A methionine in a surface loop of the ester cyclase from Defluviimonas marked the site addressed here, together with a neighbouring proline-glycine turn and the C-terminal end of the chain. The binder was a helical minibinder of 94 residues. All structures and effects on binding were computed with a model, and none was measured.

Target sequence: MTDTQLTDLVARFETAVNGHDAALATDLFSPGFVDHAPWPGHTPDAAGFTAGLAEMTEAFPDFRVEVLQTVAQGNMVTWRFAVSGSQLGSFMGAPATGKTFNIEAVDILRIEDGRIAEHWGVMDSATMMEQLGL

Starting binder sequence: SPALERLDELLDRLDEVVRSGGSSDEILAVAEEIHAVAVELALSGDRNLEAAGFASTVSLRLIRPAVEEGDHDAAEDYGRAMIEPLRRFRAAVQ

The predicted pose of the binder on its target:
């Protein structure tokens, strides 16, 4: 991928997620997109991603991501990013507390025609839950 | 698997206890059994079962103090709140 293509991909990801915009989030993905690390409880496709994002933004209305570092080789992209939010809604059966989290995550992506074709990822769930008092 | 079937049975039992106006002690007892099974299942490495194990831990940490403090309304609310997330994660298991 070119530097311009990578910069554009990062900008589209941050815009879609931070805007909490399901249509823009759907547009991130290729038609045959497969999510190998879907939001728990959701399908491994674009519909599952957008539904999981909606669930997260209901619990954390200020849910936000920021890409901190990218590495690319060919059509494979890895990014390290920050994830943050304030628990202003119910989460995992726990009522709103107003506590905040700020953690790091890593995604590995296969890109096809400027869109995400496959996703692998991990996030620091243990730290998130500690910060939320859960 | 037997553990998955047991989780399903326990979630149904908790649902019945809450709907029937069962005691907070009954809610806690079933929630503890759910937690034990869900934590065992989380060791499989399946992301949905990891989420279920985690959600069960969160719920038990809310239910147990409510019961011990005699806050029966909170115990019922937290017991009810345990069911839907675990059923959703369980349903997503392949």
């Amino acid at each position: 991928m070119t530097d311009t293509q990578l910069t554009d991909l990062v900008a589209r990801f941050e815009t879609a997620v931070n805007g909490h915009d399901a249509a823009l989030a759907t547009d991130l993905f290729s038609p045959g997109f497969v999510d190998h690390a879907p939001w728990p409880g959701h399908t491994p496709d674009a519909a599952g991603f957008t539904a999981g994002l909606a669930e997260m933004t209901e619990a954390f209305p200020d849910f936000r991501v920021e890409v901190l570092q990218t590495v690319a080789q060919g059509n494979m992209v890895t990014w390290r990013f920050a994830v943050s939010g304030s628990q202003l809604g119910s989460f995992m059966g726990a009522p709103a507390t107003g506590k905040t989290f700020n953690i790091e995550a890593v995604d590995i992506l296969r890109i096809e025609d400027g869109r995400i074709a496959e996703h692998w990822g991990v996030m620091d769930s243990a730290t998130m839950m500690e910060q939320l008092g859960l | 698997s037997p553990a998955l079937e047991r989780l399903d049975e326990l979630l149904d039992r908790l649902d019945e206890v809450v709907r029937s106006g069962g005691s907070s002690d009954e809610i806690l007892a079933v929630a503890e059994e759910i937690h034990a099974v869900a934590v065992e299942l989380a060791l499989s490495g399946d992301r949905n079962l990891e989420a279920a194990g985690f959600a069960s831990t969160v719920s038990l940490r809310l239910i147990r103090p409510a019961v011990e403090e005699g806050d029966h309304d909170a115990a019922e609310d937290y017991g009810r709140a345990m069911i839907e997330p675990l059923r959703r994660f369980r349903a997503a298991v392949q």

In the starting model, binder helix 3 laid R47 against target A37, A51 against P40, F54 against M129, V58 against A94 and L134, and L62 against A94. Its N48 and R61 hydrogen-bonded to the target backbone at G41 and L134, respectively. On binder helix 4, Y78 met target P95, F89 met target P40 and M92, A92 met target G41, and R88 formed a salt bridge with target E55. This sequence was the initial working design, and each new design was made from, and compared with, the working design of the moment.

Design 1, R61M, ranked far lower and was not kept. Binder R61 had donated a hydrogen bond to the backbone of target L134, and with methionine the complex could not be modelled reliably. L134 ends the modelled chain, so its terminal carboxylate may favor a positively charged donor, which methionine cannot supply.

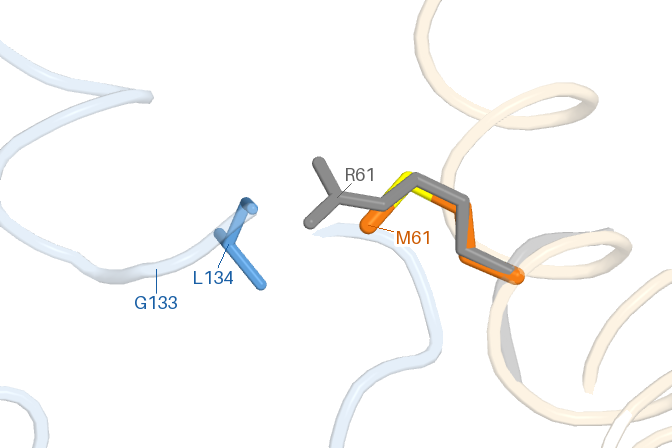
R61M beside target G133 and L134, with the old side chain in gray, the new one in orange and target residues in blue. Each close-up shows one of several predicted models, with close polar atoms joined by dashes; the description keeps to bonds found in a majority of the models.

Design 2 carried F54M and was predicted to bind more tightly. On binder helix 3, the phenylalanine had rested against target M129, whereas the methionine reached both M129 and M92, although binder F89 lost its own contact with the latter. A flexible side chain probably fitted among the target methionines more easily than a rigid ring. This became the working design.

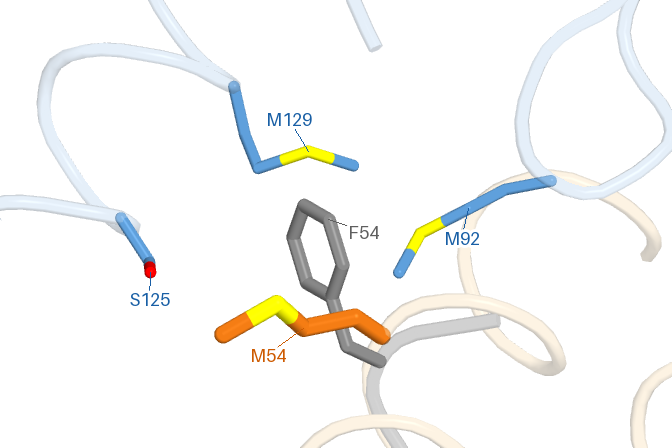
F54M with target M92, S125 and M129.

With A55W, design 3 underperformed by a wide margin in silico. The helix 3 alanine had only grazed target M92, while tryptophan lay against target M92 and A94. Binder P85 and F89 also gained contact with target M92, but binder M54 lost it, and binder L62 left target A94. The indole seemingly made room for itself by disturbing more useful packing.

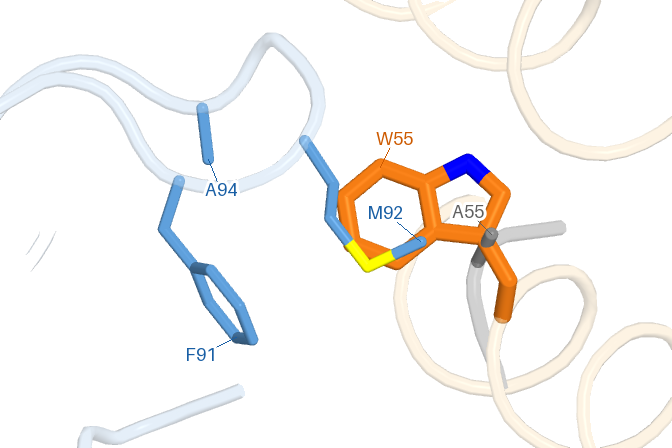
A55W with target F91, M92 and A94.

Design 4, R88D, was a poorer predicted binder. The salt bridge from helix 4 to target E55 gave way to two negative charges in close proximity. Repulsion in place of attraction was the likely cause, and a renewed contact between binder F89 and target M92 did not make up for it.

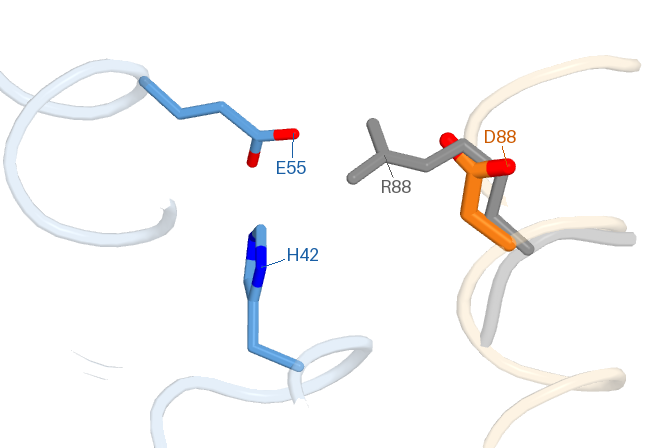
R88D with target H42 and E55.

Design 5 combined A51V+V58L+R61V on helix 3 and ranked far lower. No dependable binding mode emerged. The mutations enlarged the side chains that had faced target P40, A94 and L134, and removed the hydrogen bond to the L134 backbone. Design 1 suggested that losing binder R61 could have been enough, leaving the effect of the other two mutations unknown.

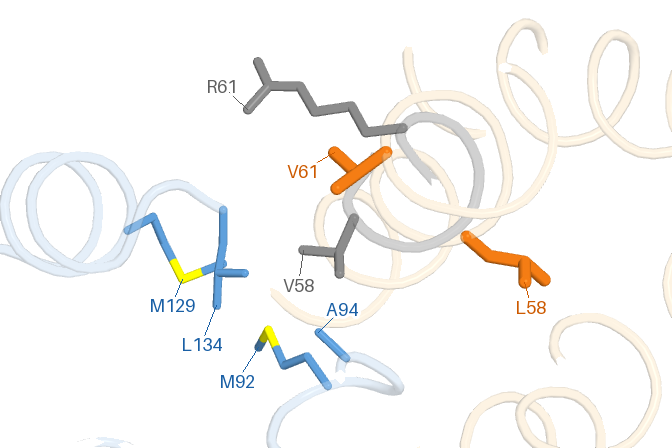
V58L+R61V superimposed on the earlier design's pose, with target M92, A94, M129 and L134.

R61W, in design 6, was predicted to bind much more weakly. The binder again lacked a credible placement once the arginine bonded to target L134 was gone. Tryptophan has a hydrogen-bond donor, but on a rigid, neutral ring, so charge or flexible reach appeared to matter here.

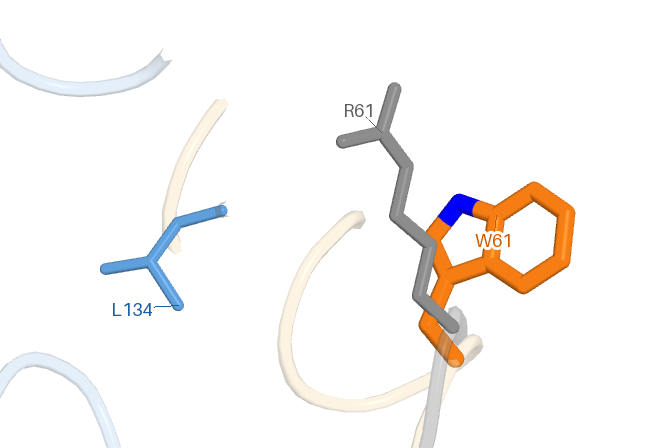
R61W with target L134.

Design 7, R47S+A51Q+R88H, underperformed in silico. Binder S47 did not keep the arginine's contact with target A37, while binder Q51 still lay against target P40. Binder H88 touched target G41 and H42 and hydrogen-bonded to H42 and E55, replacing the salt bridge. A mostly neutral histidine may have been a lesser partner for the glutamate, but its effect could not be separated from the helix 3 mutations.

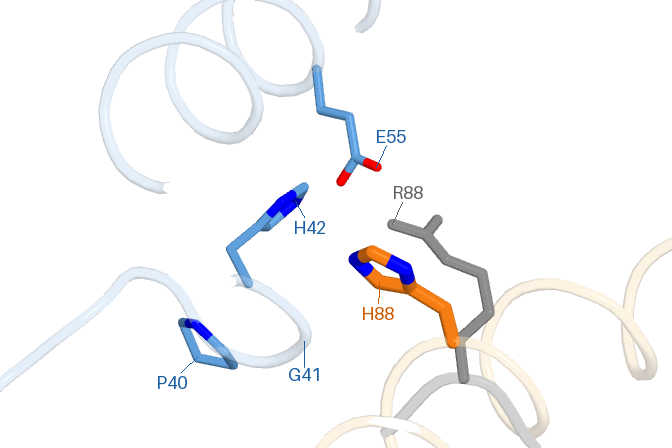
R88H with target P40, G41, H42 and E55.

L62E+R88N+A92Y made design 8 a poorer predicted binder. Binder E62 gave up the leucine's packing against target A94 and only skimmed target G93 and P95. Binder N88 lost the salt bridge and scarcely reached target G41. Binder Y92 extended the alanine's contact with target G41 to H42 and T43 and hydrogen-bonded to the G41 backbone, but the losses apparently outweighed any gain.

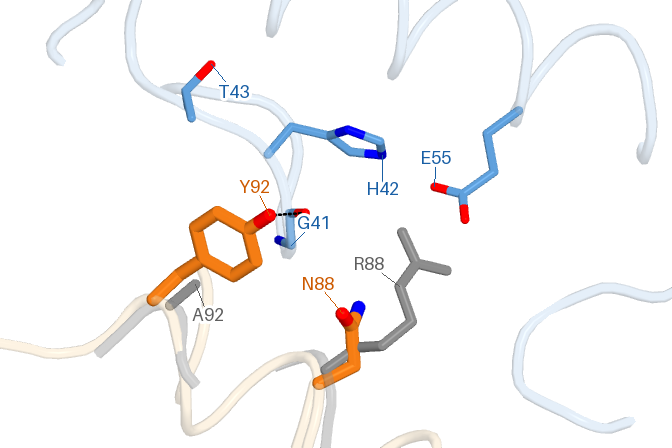
A92Y+R88N with target G41, H42, T43 and E55.

Design 9 carried A51V+A81E+R88P and ranked far below the working design. Its position on the target was uncertain. Previously, binder A51 had sat against target P40, A81 had brushed target G93, and R88 had paired with target E55. Proline removed that charge and may also have distorted helix 4, although any of the three mutations could have contributed.

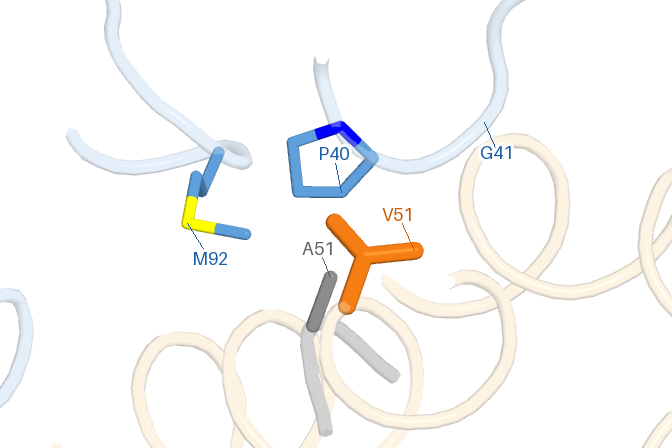
A51V with target P40, G41 and M92.

Design 10, R61K+I83V+P85L, outperformed the working design in silico. Binder K61 preserved the hydrogen bond to the backbone of target L134 and also packed against that residue. On helix 4, L85 reached target M92 where proline had made no lasting contact, and binder F89 returned to the same methionine. Binder position 83 had no stable contact before or after. Retained charge, added nonpolar packing and a more regular helix were all plausible contributors, but no mutation was tested alone. All three were carried forward with F54M as the new working design.

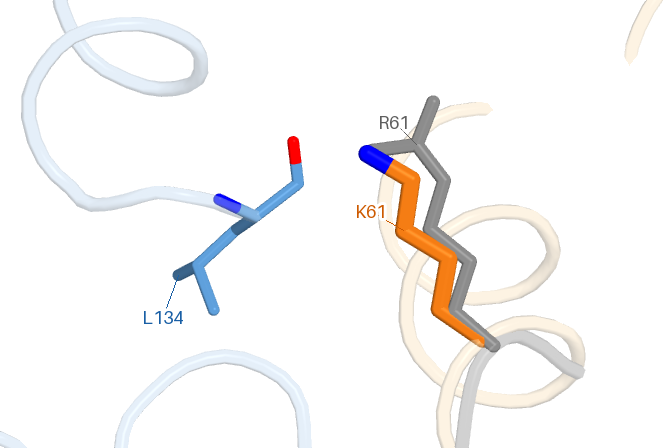
R61K with target L134.

E50D left design 11 essentially level in rank. Neither acid at this helix 3 position engaged the target consistently, which may explain the indifference. Binder R47 moved its hydrogen bond from the backbone of target G121, its partner in the working design, to that of target P38. The mutation was not adopted.

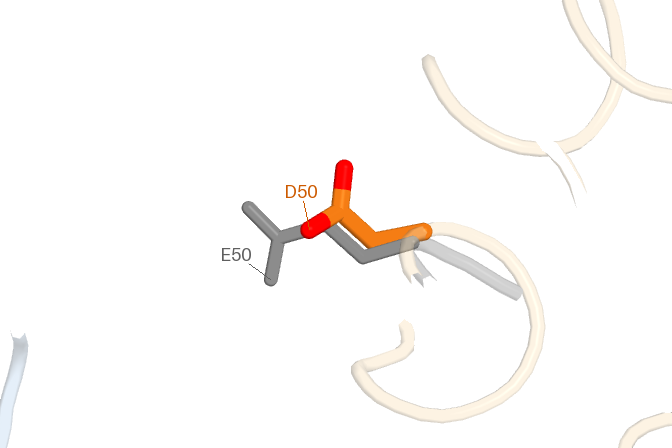
E50D, with no target residue near enough to be drawn.

Design 12, N48Q+A51R+L62E, was a far poorer predicted binder, and its contacts could not be assigned with confidence. On helix 3, N48 had bonded to the backbone of target G41, while A51 and L62 had covered target P40 and A94. Lengthening the amide may have spoiled its geometry, and charged side chains probably suited those nonpolar surfaces badly.

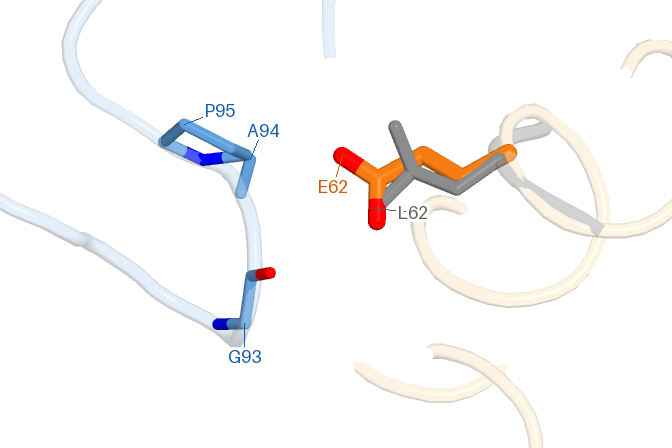
L62E overlaid on the earlier design's pose, with target G93, A94 and P95.

With A51K+L85S+F89L, design 13 was predicted to bind far more weakly. No trustworthy complex was obtained. Binder A51, L85 and F89 had together covered target P40 and M92. The mutations brought a charge, a small polar group and a smaller hydrophobe to this patch, presumably eroding its fit, though their individual shares were unresolved.

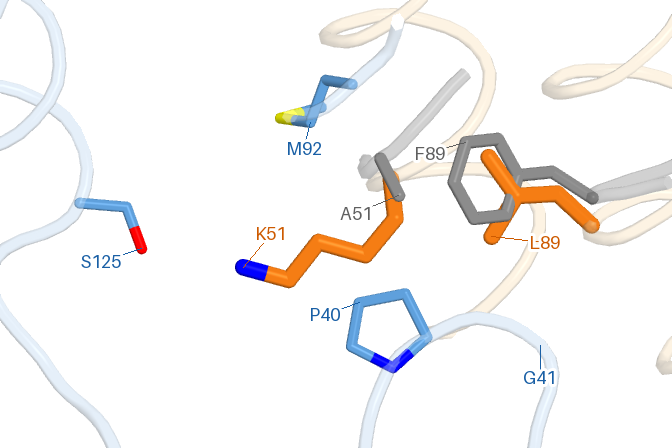
F89L+A51K with target P40, G41, M92 and S125.

Design 14 introduced A55Y+L62A+R88N and underperformed severely in silico, with no well-defined docking. Binder L62 had contacted target A94, and binder R88 had both paired with target E55 and hydrogen-bonded to target H42. Shortening them likely sacrificed these interactions. Tyrosine at binder position 55 may also have crowded target M92, as tryptophan seemed to in design 3.

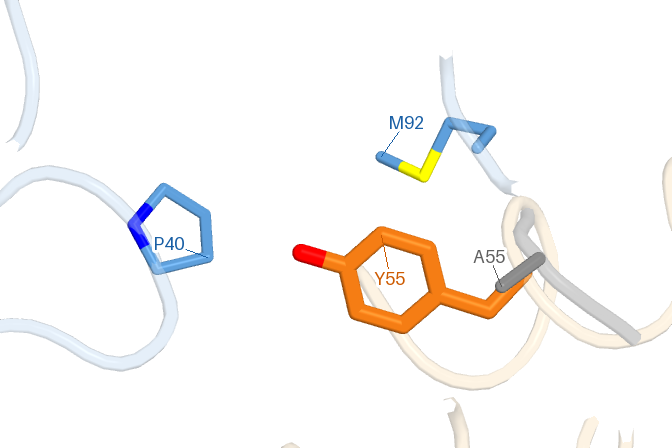
A55Y placed on the earlier design's pose, with target P40 and M92.

V58D+K61Y+L62G, in design 15, ranked much lower. The model offered no convincing arrangement of the two chains. Binder V58 had nestled among target M92, A94 and L134, with K61 bonded to target L134 and L62 against target A94. An acid in that nonpolar cluster, loss of the positive charge and a helix-weakening glycine were each possible causes.

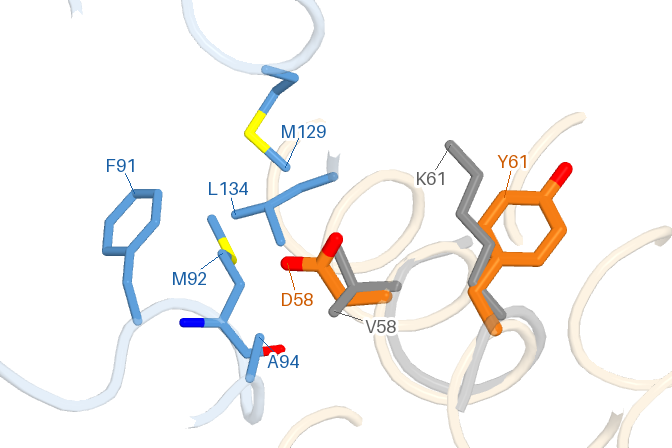
V58D+K61Y superimposed on the earlier design's pose, with target F91, M92, A94, M129 and L134.

Design 16, M54L+K61L+F89I, was predicted to bind much more weakly and yielded no reliable interface. In the working design, binder M54 had lain against target S125 and M129, K61 against target L134, and F89 against target P40 and M92. Leucine could not replace the lysine's hydrogen bond, in keeping with the other uncharged residues tried there, but the altered shapes at binder positions 54 and 89 may also have mattered.

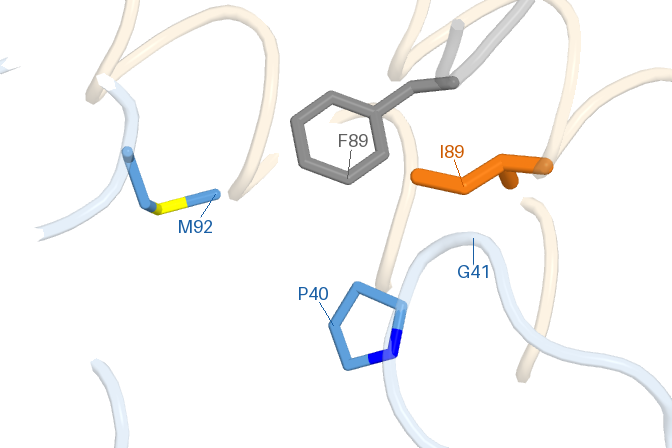
F89I with target P40, G41 and M92.

The best design overall was design 10, which differed from the start by F54M+R61K+I83V+P85L. It ranked far higher than the starting binder, and its interface was predicted with confidence.

Final binder sequence: SPALERLDELLDRLDEVVRSGGSSDEILAVAEEIHAVAVELALSGDRNLEAAGMASTVSLKLIRPAVEEGDHDAAEDYGRAMVELLRRFRAAVQ

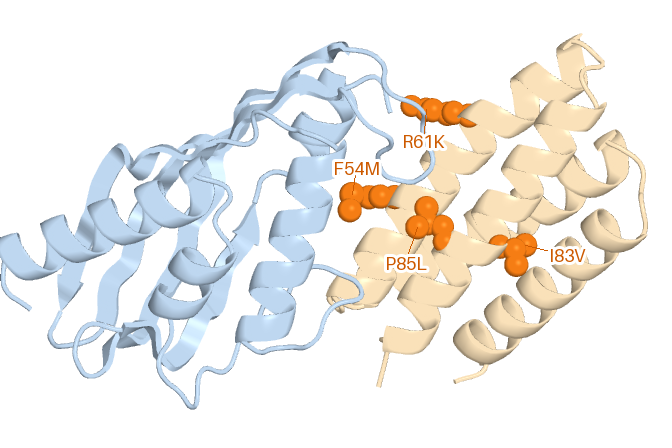
The whole final complex, with the target in pale blue, the binder in pale orange and side chains that differ from the start as orange spheres.

Taken together, the predictions favored a nonpolar binder face flanked by positive charges. At binder position 61, they favored lysine or arginine directed at the backbone of target L134, and every design with an uncharged residue there ranked far lower. At binder position 88, they favored arginine paired with target E55. Every replacement ranked lower, although only aspartate was tested alone.

Between these charges, the preferred model placed a flexible methionine at binder position 54 against target S125 and M129, and aliphatic V58, L62 and L85 around the target loop bearing M92 and A94, with aromatic binder F89 spanning target P40 and M92. Small binder residues A51 and A92 met the target turn at P40 and G41, while binder R47 and N48 hydrogen-bonded to the target backbone. The predictions disfavored a bulky aromatic at binder position 55 and an acid facing target E55. On the weaker evidence of combined mutations, they also disfavored charges at binder positions 51, 58 and 62. Additional contacts were not enough to raise a design's rank when they came with the loss of the salt bridge or of the packing of binder L62.